# Editing an antibody Fv against a PemK/MazF toxin

A strand phenylalanine, flanked by prolines and charged side chains, marked this site on a type II toxin-antitoxin PemK/MazF family toxin from Hymenobacter sp. CCM 8763. All structures and binding effects described here were computed, not measured.

Target: MVVGTLVRSPVPDTTPPKFKFWVIIGFADEGAEMGVVYLNTQPNAFIQRNPVLAALQMPVRHDARNLVDYDCYADCTELKRKSTAAIQQQLADEPAFVRGILEPAELAVLQAALRTSPKISPRDKKRFGIW

Starting Fv: VH: EVQLLESGGGLVQPGGSLRLSCAASGFTISNYEMSWVRQAPGKGLELVSDILNKWLGSATYYSDSVKDRFTISRDDSKNTLYLQMNSLRAEDTAVYYCTVDKYGYGSYWGQGTLVTVSS VL: DIQLTQSPSSLSASVGDRVTITCRASQSIIIDPNSVLHWYQQKPGKAPKLLIYRVSNLQSGVPSRFSGSGSGTDFTLTISSLQPEDFATYYCQHYELLGTTFGGGTKVEIK

Structure prediction before any mutation:
């Protein structure tokens, strides 16, 4: 698993728990923890009404690579944390959850947006290598 | 190769009970959403019950028509899905299909087992 | 819960005809990983078989004469040139975690 890997998997931390597309942005604690960005079909109404948060919804387009099933927005307002060991086990059980890897230019767009997010602490930006 | 083999159907009187089984092969059932879907003679398809994959907490769902009478479960060691049907009624007469969903990419269906509830 | 209304409920057609079946949702369906529309084919005495997944994608082994389209509340299944083996009942499904629903079906019969 590398930075820029795009995954479609069940995630337990949403309400209700559901399938999400997400992208690995960085690793912390000698690789024990990963920071990820969730993708949505559309930003929610709260995000849409806040210009700062709306500016952090970065397009991820469906194309021939089939990384996503449809056009999405990466929610670069937040960085979600996942256990690397837990994800490694899930992907060993179901390798098809990995969709591919973003191009470096696409990843850089997400990282740049995350650097400007007021909802991510400077410490977390540094820990996950998006400073 | 994915295979689903339902069993346990038959003739039962109103108020009786049956347990349906669905033996799965070619995949690990706890990794997938599994369902029971029924079809009354000459009628359409109706969801009976769902159980989600292990990563979604194996949460269960029941249609209103069977809630509190039917119980979905699975035995991971036997790779088998069950439907316990209690307090059966004439309107429960149907072919019962076991299905597995491919993570939102559609379902594979077994051949079904007939349940007839009649005096 | 989203209700699906299929139309027509039945139709008669000849081999070679273009057939269009509609599925209308009671509310707009926003397609995402957890909410999608599929189409199934069912022949008498057989289990339903996946035909089209995620609105417009053909399942492996399905002939290219089948196609799906739609968004919002209106979805269609089209058979461009009906063949003898296509006489069956077709169901749309709204897949949703913990709440899948089916249309009432459309029976396609030989004229």
């Amino acid at each position: 698993m590398v930075v820029g890997t795009l995954v479609r998997s069940p995630v337990p931390d949403t309400t209700p728990p559901k399938f999400k597309f997400w992208v690995i942005i960085g690793f912390a604690d000698e690789g024990a923890e990963m920071g990820v960005v969730y993708l949505n079909t559309q930003p929610n109404a709260f995000i849409q009404r806040n210009p700062v948060l709306a500016a952090l919804q970065m397009p991820v387009r469906h194309d021939a690579r089939n990384l996503v099933d449809y056009d999405c927005y990466a929610d670069c307002t937040e960085l979600k944390r996942k256990s690397t060991a837990a994800i490694q086990q899930q992907l060993a059980d179901e390798p098809a959850f990995v969709r591919g890897i973003l191009e470096p230019a696409e990843l850089a767009v997400l990282q740049a947006a995350l650097r400007t997010s007021p909802k991510i602490s400077p410490r977390d930006k540094k820990r996950f290598g998006i400073w | 190769e994915v295979q689903l083999l339902e069993s346990g159907g038959g003739l039962v009187q109103p108020g009786g009970s049956l347990r349906l089984s669905c033996a799965a092969s070619g995949f690990t059932i706890s990794n997938y959403e599994m369902s029971w879907v029924r079809q009354a003679p000459g009628k359409g398809l109706e969801l009976v019950s769902d159980i989600l994959n292990k990563w979604l907490g194996s949460a269960t769902y029941y249609s209103d028509s069977v809630k509190d009478r039917f119980t979905i479960s699975r035995d991971d060691s036997k790779n088998t899905l069950y439907l316990q049907m209690n307090s059966l009624r004439a309107e429960d007469t149907a072919v019962y299909y076991c299905t597995v969903d491919k993570y939102g990419y559609g379902s594979y269906w077994g051949q079904g087992t007939l349940v007839t509830v009649s005096s | 819960d989203i209700q699906l209304t299929q139309s027509p409920s039945s139709l008669s057609a000849s081999v070679g005809d273009r057939v269009t079946i509609t599925c209308r949702a009671s509310q707009s369906i926003i397609i995402d990983p957890n909410s999608v529309l599929h189409w199934y084919q069912q022949k008498p005495g057989k289990a339903p078989k996946l035909l089209i997944y995620r609105v417009s994608n053909l399942q492996s082994g399905v002939p290219s004469r089948f196609s799906g389209s739609g968004s919002g509340t209106d979805f269609t299944l089209t058979i461009s040139s009906l063949q003898p083996e296509d006489f069956a009942t077709y169901y749309c499904q709204h897949y949703e975690l913990l709440g899948t629903t089916f249309g009432g079906g459309t029976k396609v019969e030989i004229k």

H: and L: mark the binder's heavy and light chains, and unprefixed residues belong to the target. Numbering is sequential along each chain. Each trial was compared with the reference, the best design up to that point.

## CDR-L1 and CDR-H3, beside Y70 and D69

Trial 1 combined H:I29->F, L:I31->L and L:V55->I, and the model predicted greatly impaired binding. No reliable pose emerged. Only L:I31, in CDR-L1, had made steady contacts, packing against Y70 and hydrogen-bonding to T41 through its backbone. The other two edits might have disturbed their own loops, but the contacts did not identify a cause.

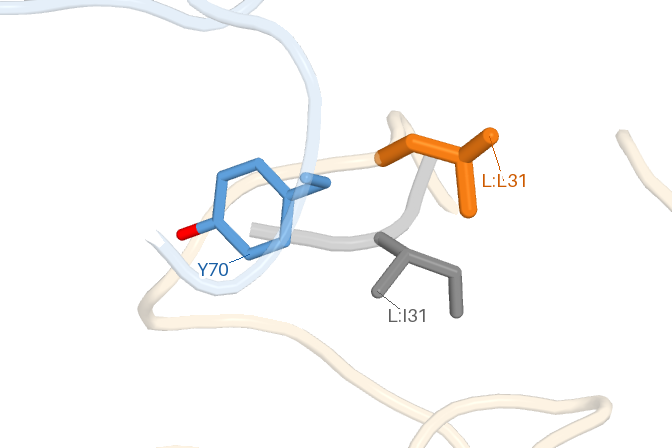
L:I31->L beside Y70, with the old side chain gray, the new one orange and target residues blue. Only one of the repeated predictions is pictured each time, with dashes for its possible hydrogen bonds; the text counts only contacts that most of the models share.

With H:Y105->K in trial 2, predicted affinity fell sharply, and the binder could not be confidently placed. This CDR-H3 tyrosine had lain against R8 and D69 and hydrogen-bonded to D69 and R99. Lysine offered no ring and probably suited the two arginines poorly.

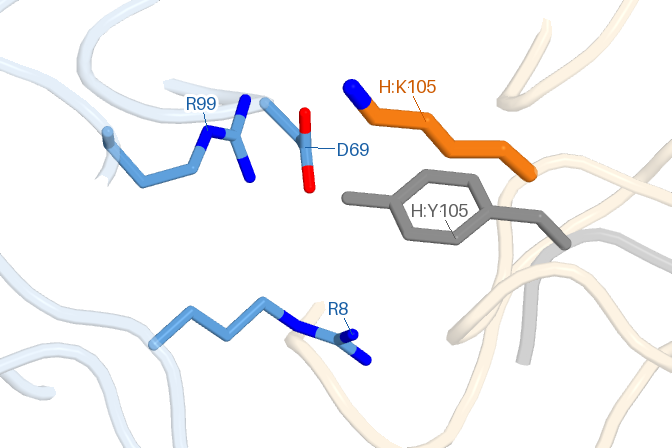
H:Y105->K with R8, D69 and R99.

## CDR-H2 and the patch from P10 to F19

When H:L56->E, H:Y105->L and L:P33->M were modeled in trial 3, the complex was strongly destabilized, leaving no dependable pose. H:L56 had covered P10, P17, K18 and F19, a largely nonpolar surface where burying glutamate would be costly. L:P33 had nestled against F19, F21 and Y70, and leucine could not supply the side-chain hydrogen bonds of H:Y105. Any of these might have mattered.

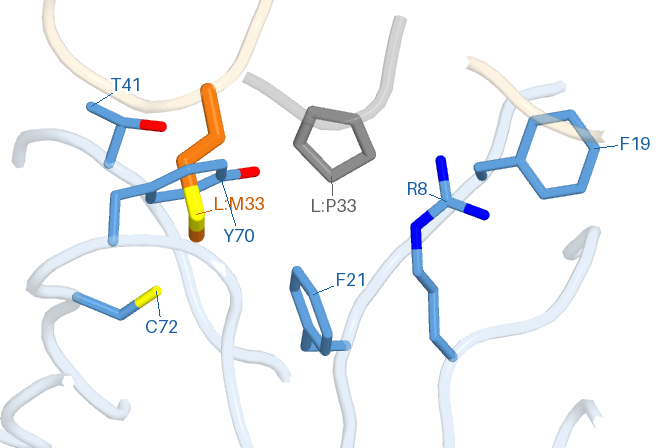
L:P33->M, overlaid on the earlier pose, with R8, F19, F21 and Y70.

Under H:L56->F in trial 4, computed affinity moved far upward, and this variant became the reference. Phenylalanine met the same four residues as leucine, so the gain presumably came from a broader, flatter face against the prolines and F19. It came despite lost packing of L:I31 on Y70 and L:L97 on K18.

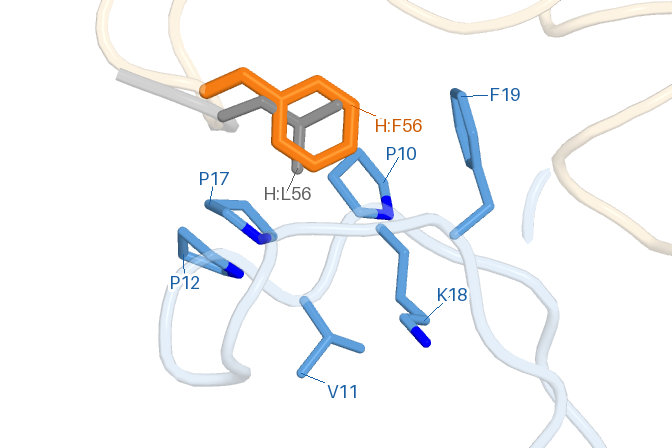
H:L56->F with P10, P17, K18 and F19.

In trial 5, H:N53->G, H:F56->W and L:D32->A together were predicted to be highly unfavorable to binding. The pose became uncertain. Tryptophan may have been too large for the patch. However, H:N53 had grazed P10 and F19, L:D32 had grazed T41 and Y70, and either might have helped shape its loop.

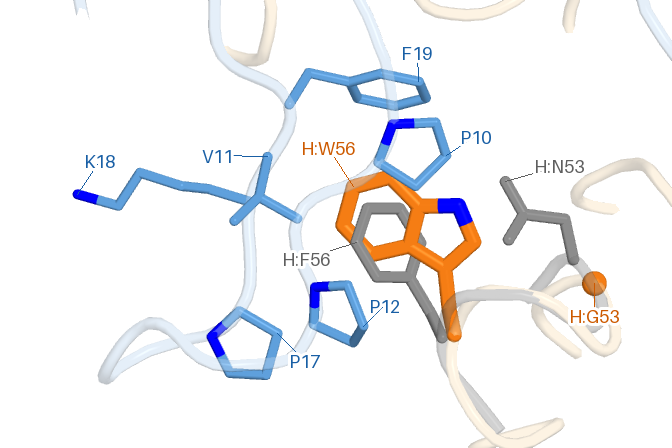
H:F56->W and H:N53->G, overlaid on the earlier pose, with P10, P17, K18 and F19.

## Around D69, R99, D93 and E94

With H:Y105->K and L:L98->R in trial 6, binding was expected to decrease relative to the reference. The lysine gave up the tyrosine's contacts and sat near the like-charged R99, while L:P33 lost its packing on F19. The new CDR-L3 arginine only brushed P17. Given trial 2, the lysine was the likelier cause.

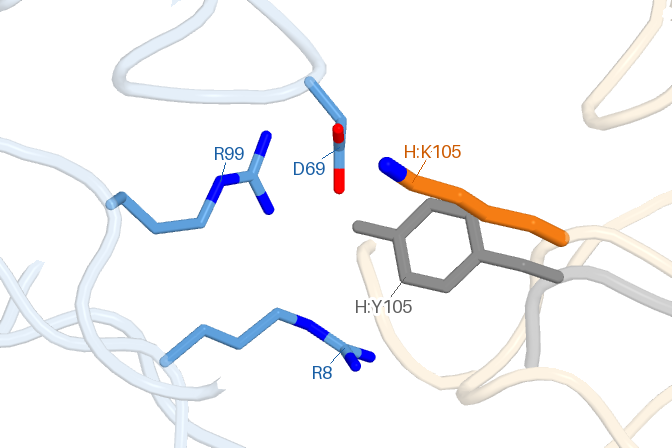
H:Y105->K with R8, D69 and R99.

For H:Y32->K, L:I31->L and L:L98->R in trial 7, the model predicted improved binding, and all three were carried forward. In CDR-H1, a hydrogen bond to E94 gave way to a glancing lysine contact. L:L31 lightly touched T41 and Y70, and L:R98 reached toward P16 and P17. Lysine near E94 may have helped electrostatically, but such faint contacts did not explain the gain.

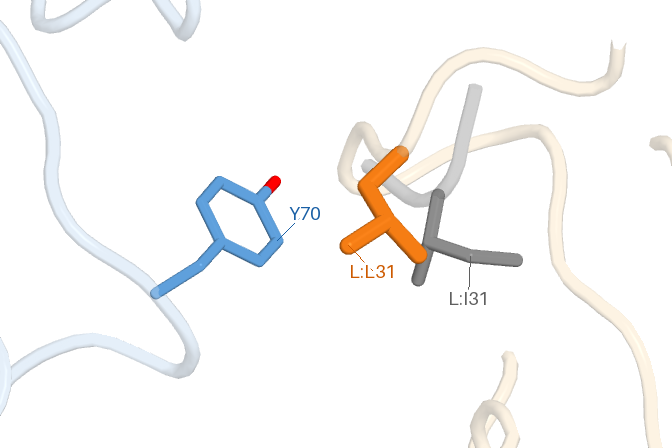
L:I31->L beside Y70.

With H:Y103->F, H:Y105->Q and L:L31->W in trial 8, predicted affinity fell. In CDR-H3, H:F103 still packed against F19, E94 and F97 but lacked the hydroxyl that had bonded to E94. H:Q105 only skimmed D69 and R99. Backbone bonding from L:W31 to T41 and a new H:N31 bond to E94 apparently did not compensate.

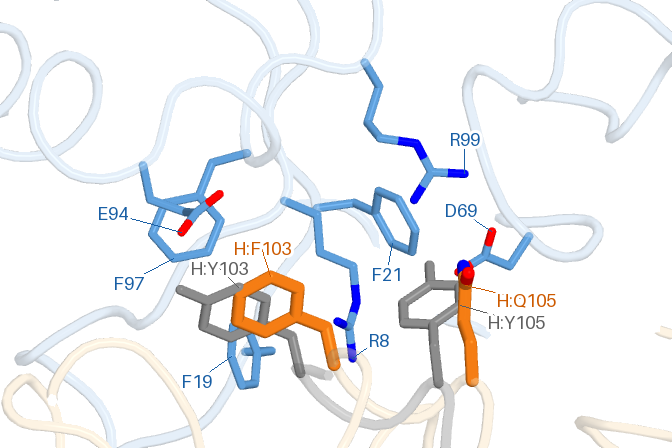
H:Y103->F and H:Y105->Q with R8, F19, D69, E94, F97 and R99.

When H:K102->N and H:Y103->G were modeled in trial 9, the complex was stabilized, giving a new reference. Neither residue at H:102 made steady contact. Glycine surrendered all the tyrosine's side-chain contacts yet kept the backbone hydrogen bond to R8. Meanwhile H:N31 and H:W55 gained packing on E94, and L:L97 returned to K18. Removing the ring may have let neighboring loops settle closer, although neither edit was tested alone.

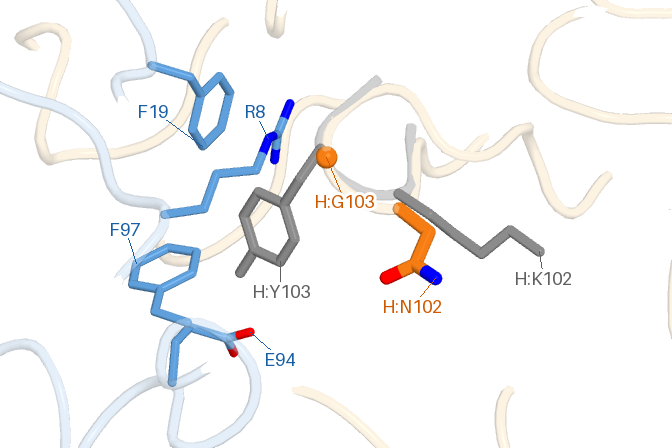
H:Y103->G and H:K102->N with R8, F19, E94 and F97.

Under H:N31->R, L:L31->I and L:R98->L in trial 10, computed affinity moved downward. H:R31 left E94 for D93, forming a salt bridge and bonding to its backbone, while L:I31 packed on Y70 as leucine had. In the reference, L:R98 had rested on P16 and hydrogen-bonded to the P17 backbone. Leucine did neither, and L:L97 lost K18. These losses plausibly outweighed the new salt bridge.

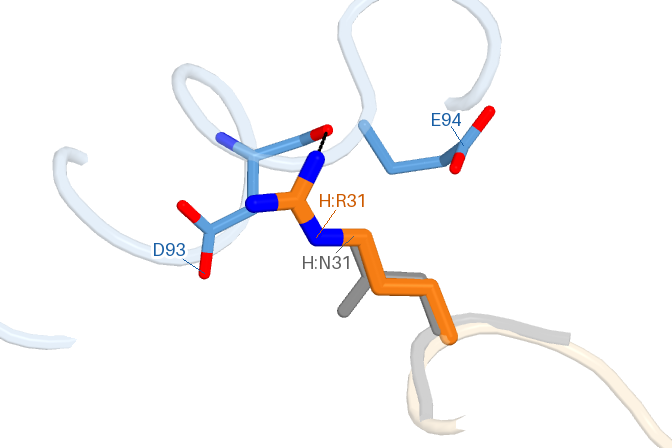
H:N31->R with D93 and E94.

## The aromatic pair of CDR-H2

In trial 11, H:W55->N alone was predicted to be very unfavorable to binding, and no convincing pose remained. The tryptophan had spanned P10, Q90, D93, E94 and F97. A small polar amide could hardly cover that surface, suggesting that the indole served as an anchor.

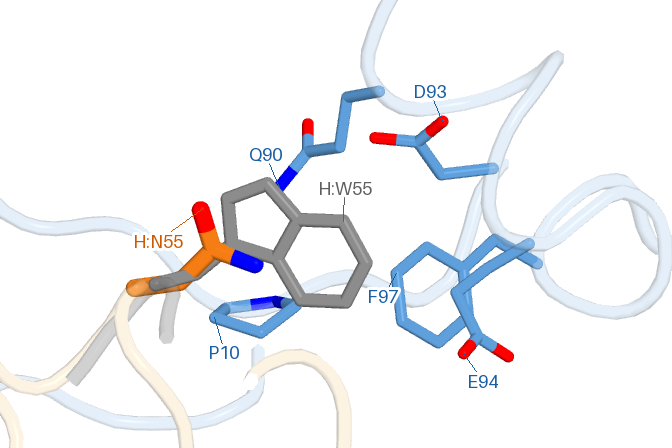
H:W55->N with P10, Q90, D93, E94 and F97.

With H:F56->Y and L:D32->K in trial 12, binding was expected to decrease greatly, again without a trustworthy pose. Tyrosine added a hydroxyl that may have lacked room or a partner near P10, P17, K18 and F19. Lysine reversed a charge beside T41 and Y70. Since trial 5 had also changed both positions, their effects remained entangled.

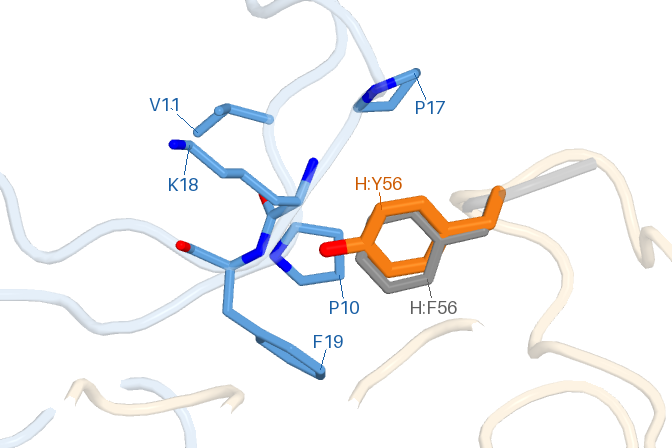
H:F56->Y, overlaid on the earlier pose, with P10, P17, K18 and F19.

## CDR-H3 and the light chain around F19

For H:Y105->R, L:P33->S and L:L97->P in trial 13, the model predicted severely impaired binding. H:R105 formed a salt bridge with D69 but lay close to R99, a likely repulsion. L:S33 added hydrogen bonds to Y70 and the F19 backbone but lost the proline's packing on F19. L:P97 no longer reached K18, and H:K32 lost the salt bridge it had by then formed with E94.

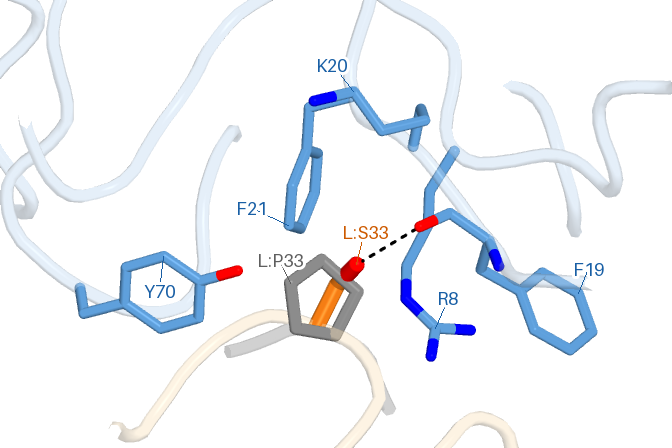
L:P33->S with R8, F19, F21 and Y70.

With L:Y95->N in trial 14, predicted affinity fell steeply. This CDR-L3 tyrosine had only grazed F19, and asparagine made no steady contact, too small a difference to explain the result. L:R98 also lost its bond to the P17 backbone, hinting that the ring had supported the loop.

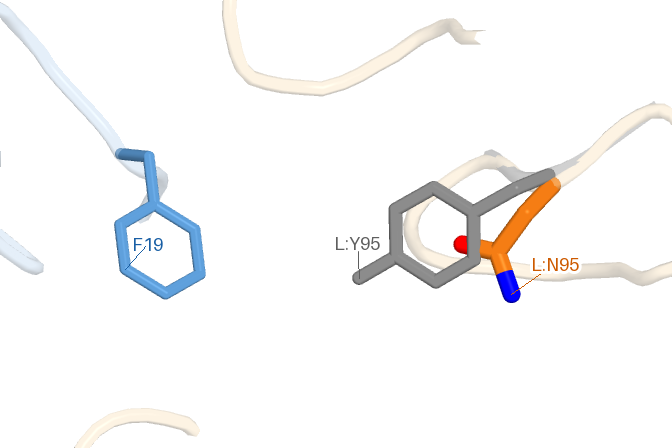
L:Y95->N beside F19.

When H:G103->S and L:Y95->Q were modeled in trial 15, the complex was destabilized. Serine kept the backbone bond to R8 and added packing on F19, and H:Y105 gained a bond to R8. Glutamine made no steady contact, and L:R98 lost both P16 and P17. This echo of trial 14 pointed toward the missing tyrosine, without proving it responsible.

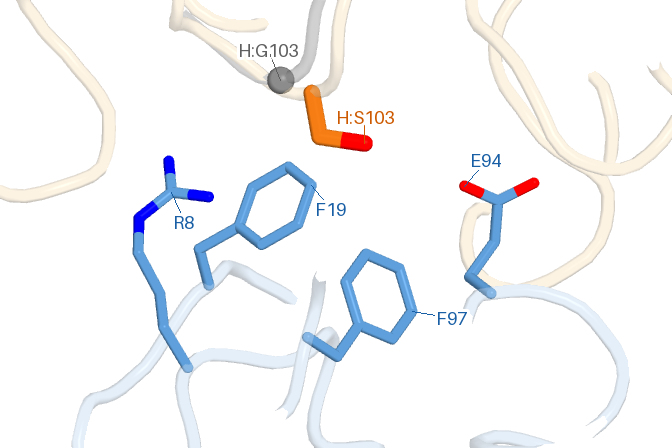
H:G103->S with R8, F19, E94 and F97.

Under H:N31->F, H:G103->A and H:Y105->V in trial 16, computed affinity moved far downward. H:F31 packed on D93 instead of E94, and H:A103 retained the backbone bond to R8. Valine lost every contact of H:Y105, probably the main cost, and L:R54 ended up near the like-charged R99.

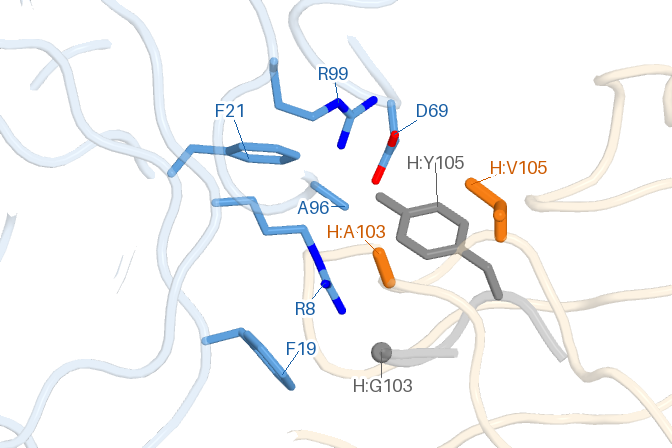
H:Y105->V and H:G103->A with R8, F19, D69 and R99.

## The assembled interface

The best design came from trial 9 and carried H:Y32->K, H:L56->F, H:K102->N, H:Y103->G, L:I31->L and L:L98->R. Its interface was modeled confidently, and it was predicted to bind far better than the starting Fv.

Final Fv: VH: EVQLLESGGGLVQPGGSLRLSCAASGFTISNKEMSWVRQAPGKGLELVSDILNKWFGSATYYSDSVKDRFTISRDDSKNTLYLQMNSLRAEDTAVYYCTVDNGGYGSYWGQGTLVTVSS VL: DIQLTQSPSSLSASVGDRVTITCRASQSIILDPNSVLHWYQQKPGKAPKLLIYRVSNLQSGVPSRFSGSGSGTDFTLTISSLQPEDFATYYCQHYELRGTTFGGGTKVEIK

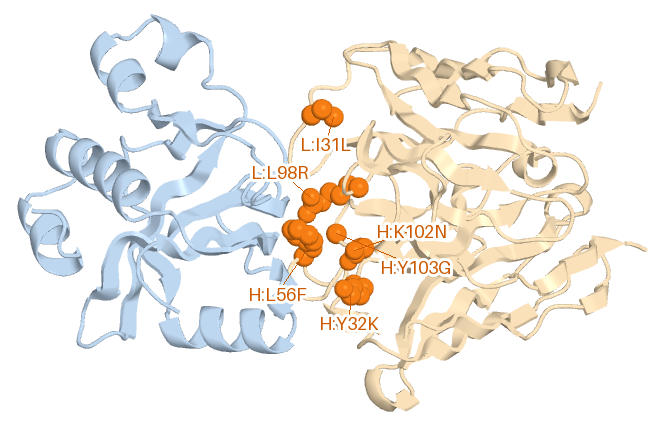
The final complex, with the target pale blue, the binder pale orange and side chains that differ from the start as orange spheres.

## What the target wanted

The predictions favored large rings in CDR-H2: tryptophan at H:55 between P10 and the helical residues Q90, D93 and F97, and phenylalanine at H:56 over P10, P17, K18 and F19. They favored tyrosine at H:105, whose ring and hydroxyl suited the mixed charges of R8, D69 and R99. Glycine sufficed at H:103, where the backbone held R8.

In the light chain, the favored design kept L:P33 against F19, F21 and Y70, L:N34 bonded to the F19 backbone, and leucines at L:31 and L:97 on Y70 and K18. L:R98 reached P16 and P17, apparently supported by L:Y95. Salt bridges joined H:K32 to E94, H:K54 to D93 and L:R54 to D69.

The predictions argued against positive charge near R99, small polar replacements for H:W55 or L:Y95, and trading established packing for extra polar contacts. Every variant that replaced H:F56 or L:D32 also lost ground, although those edits were never tested separately.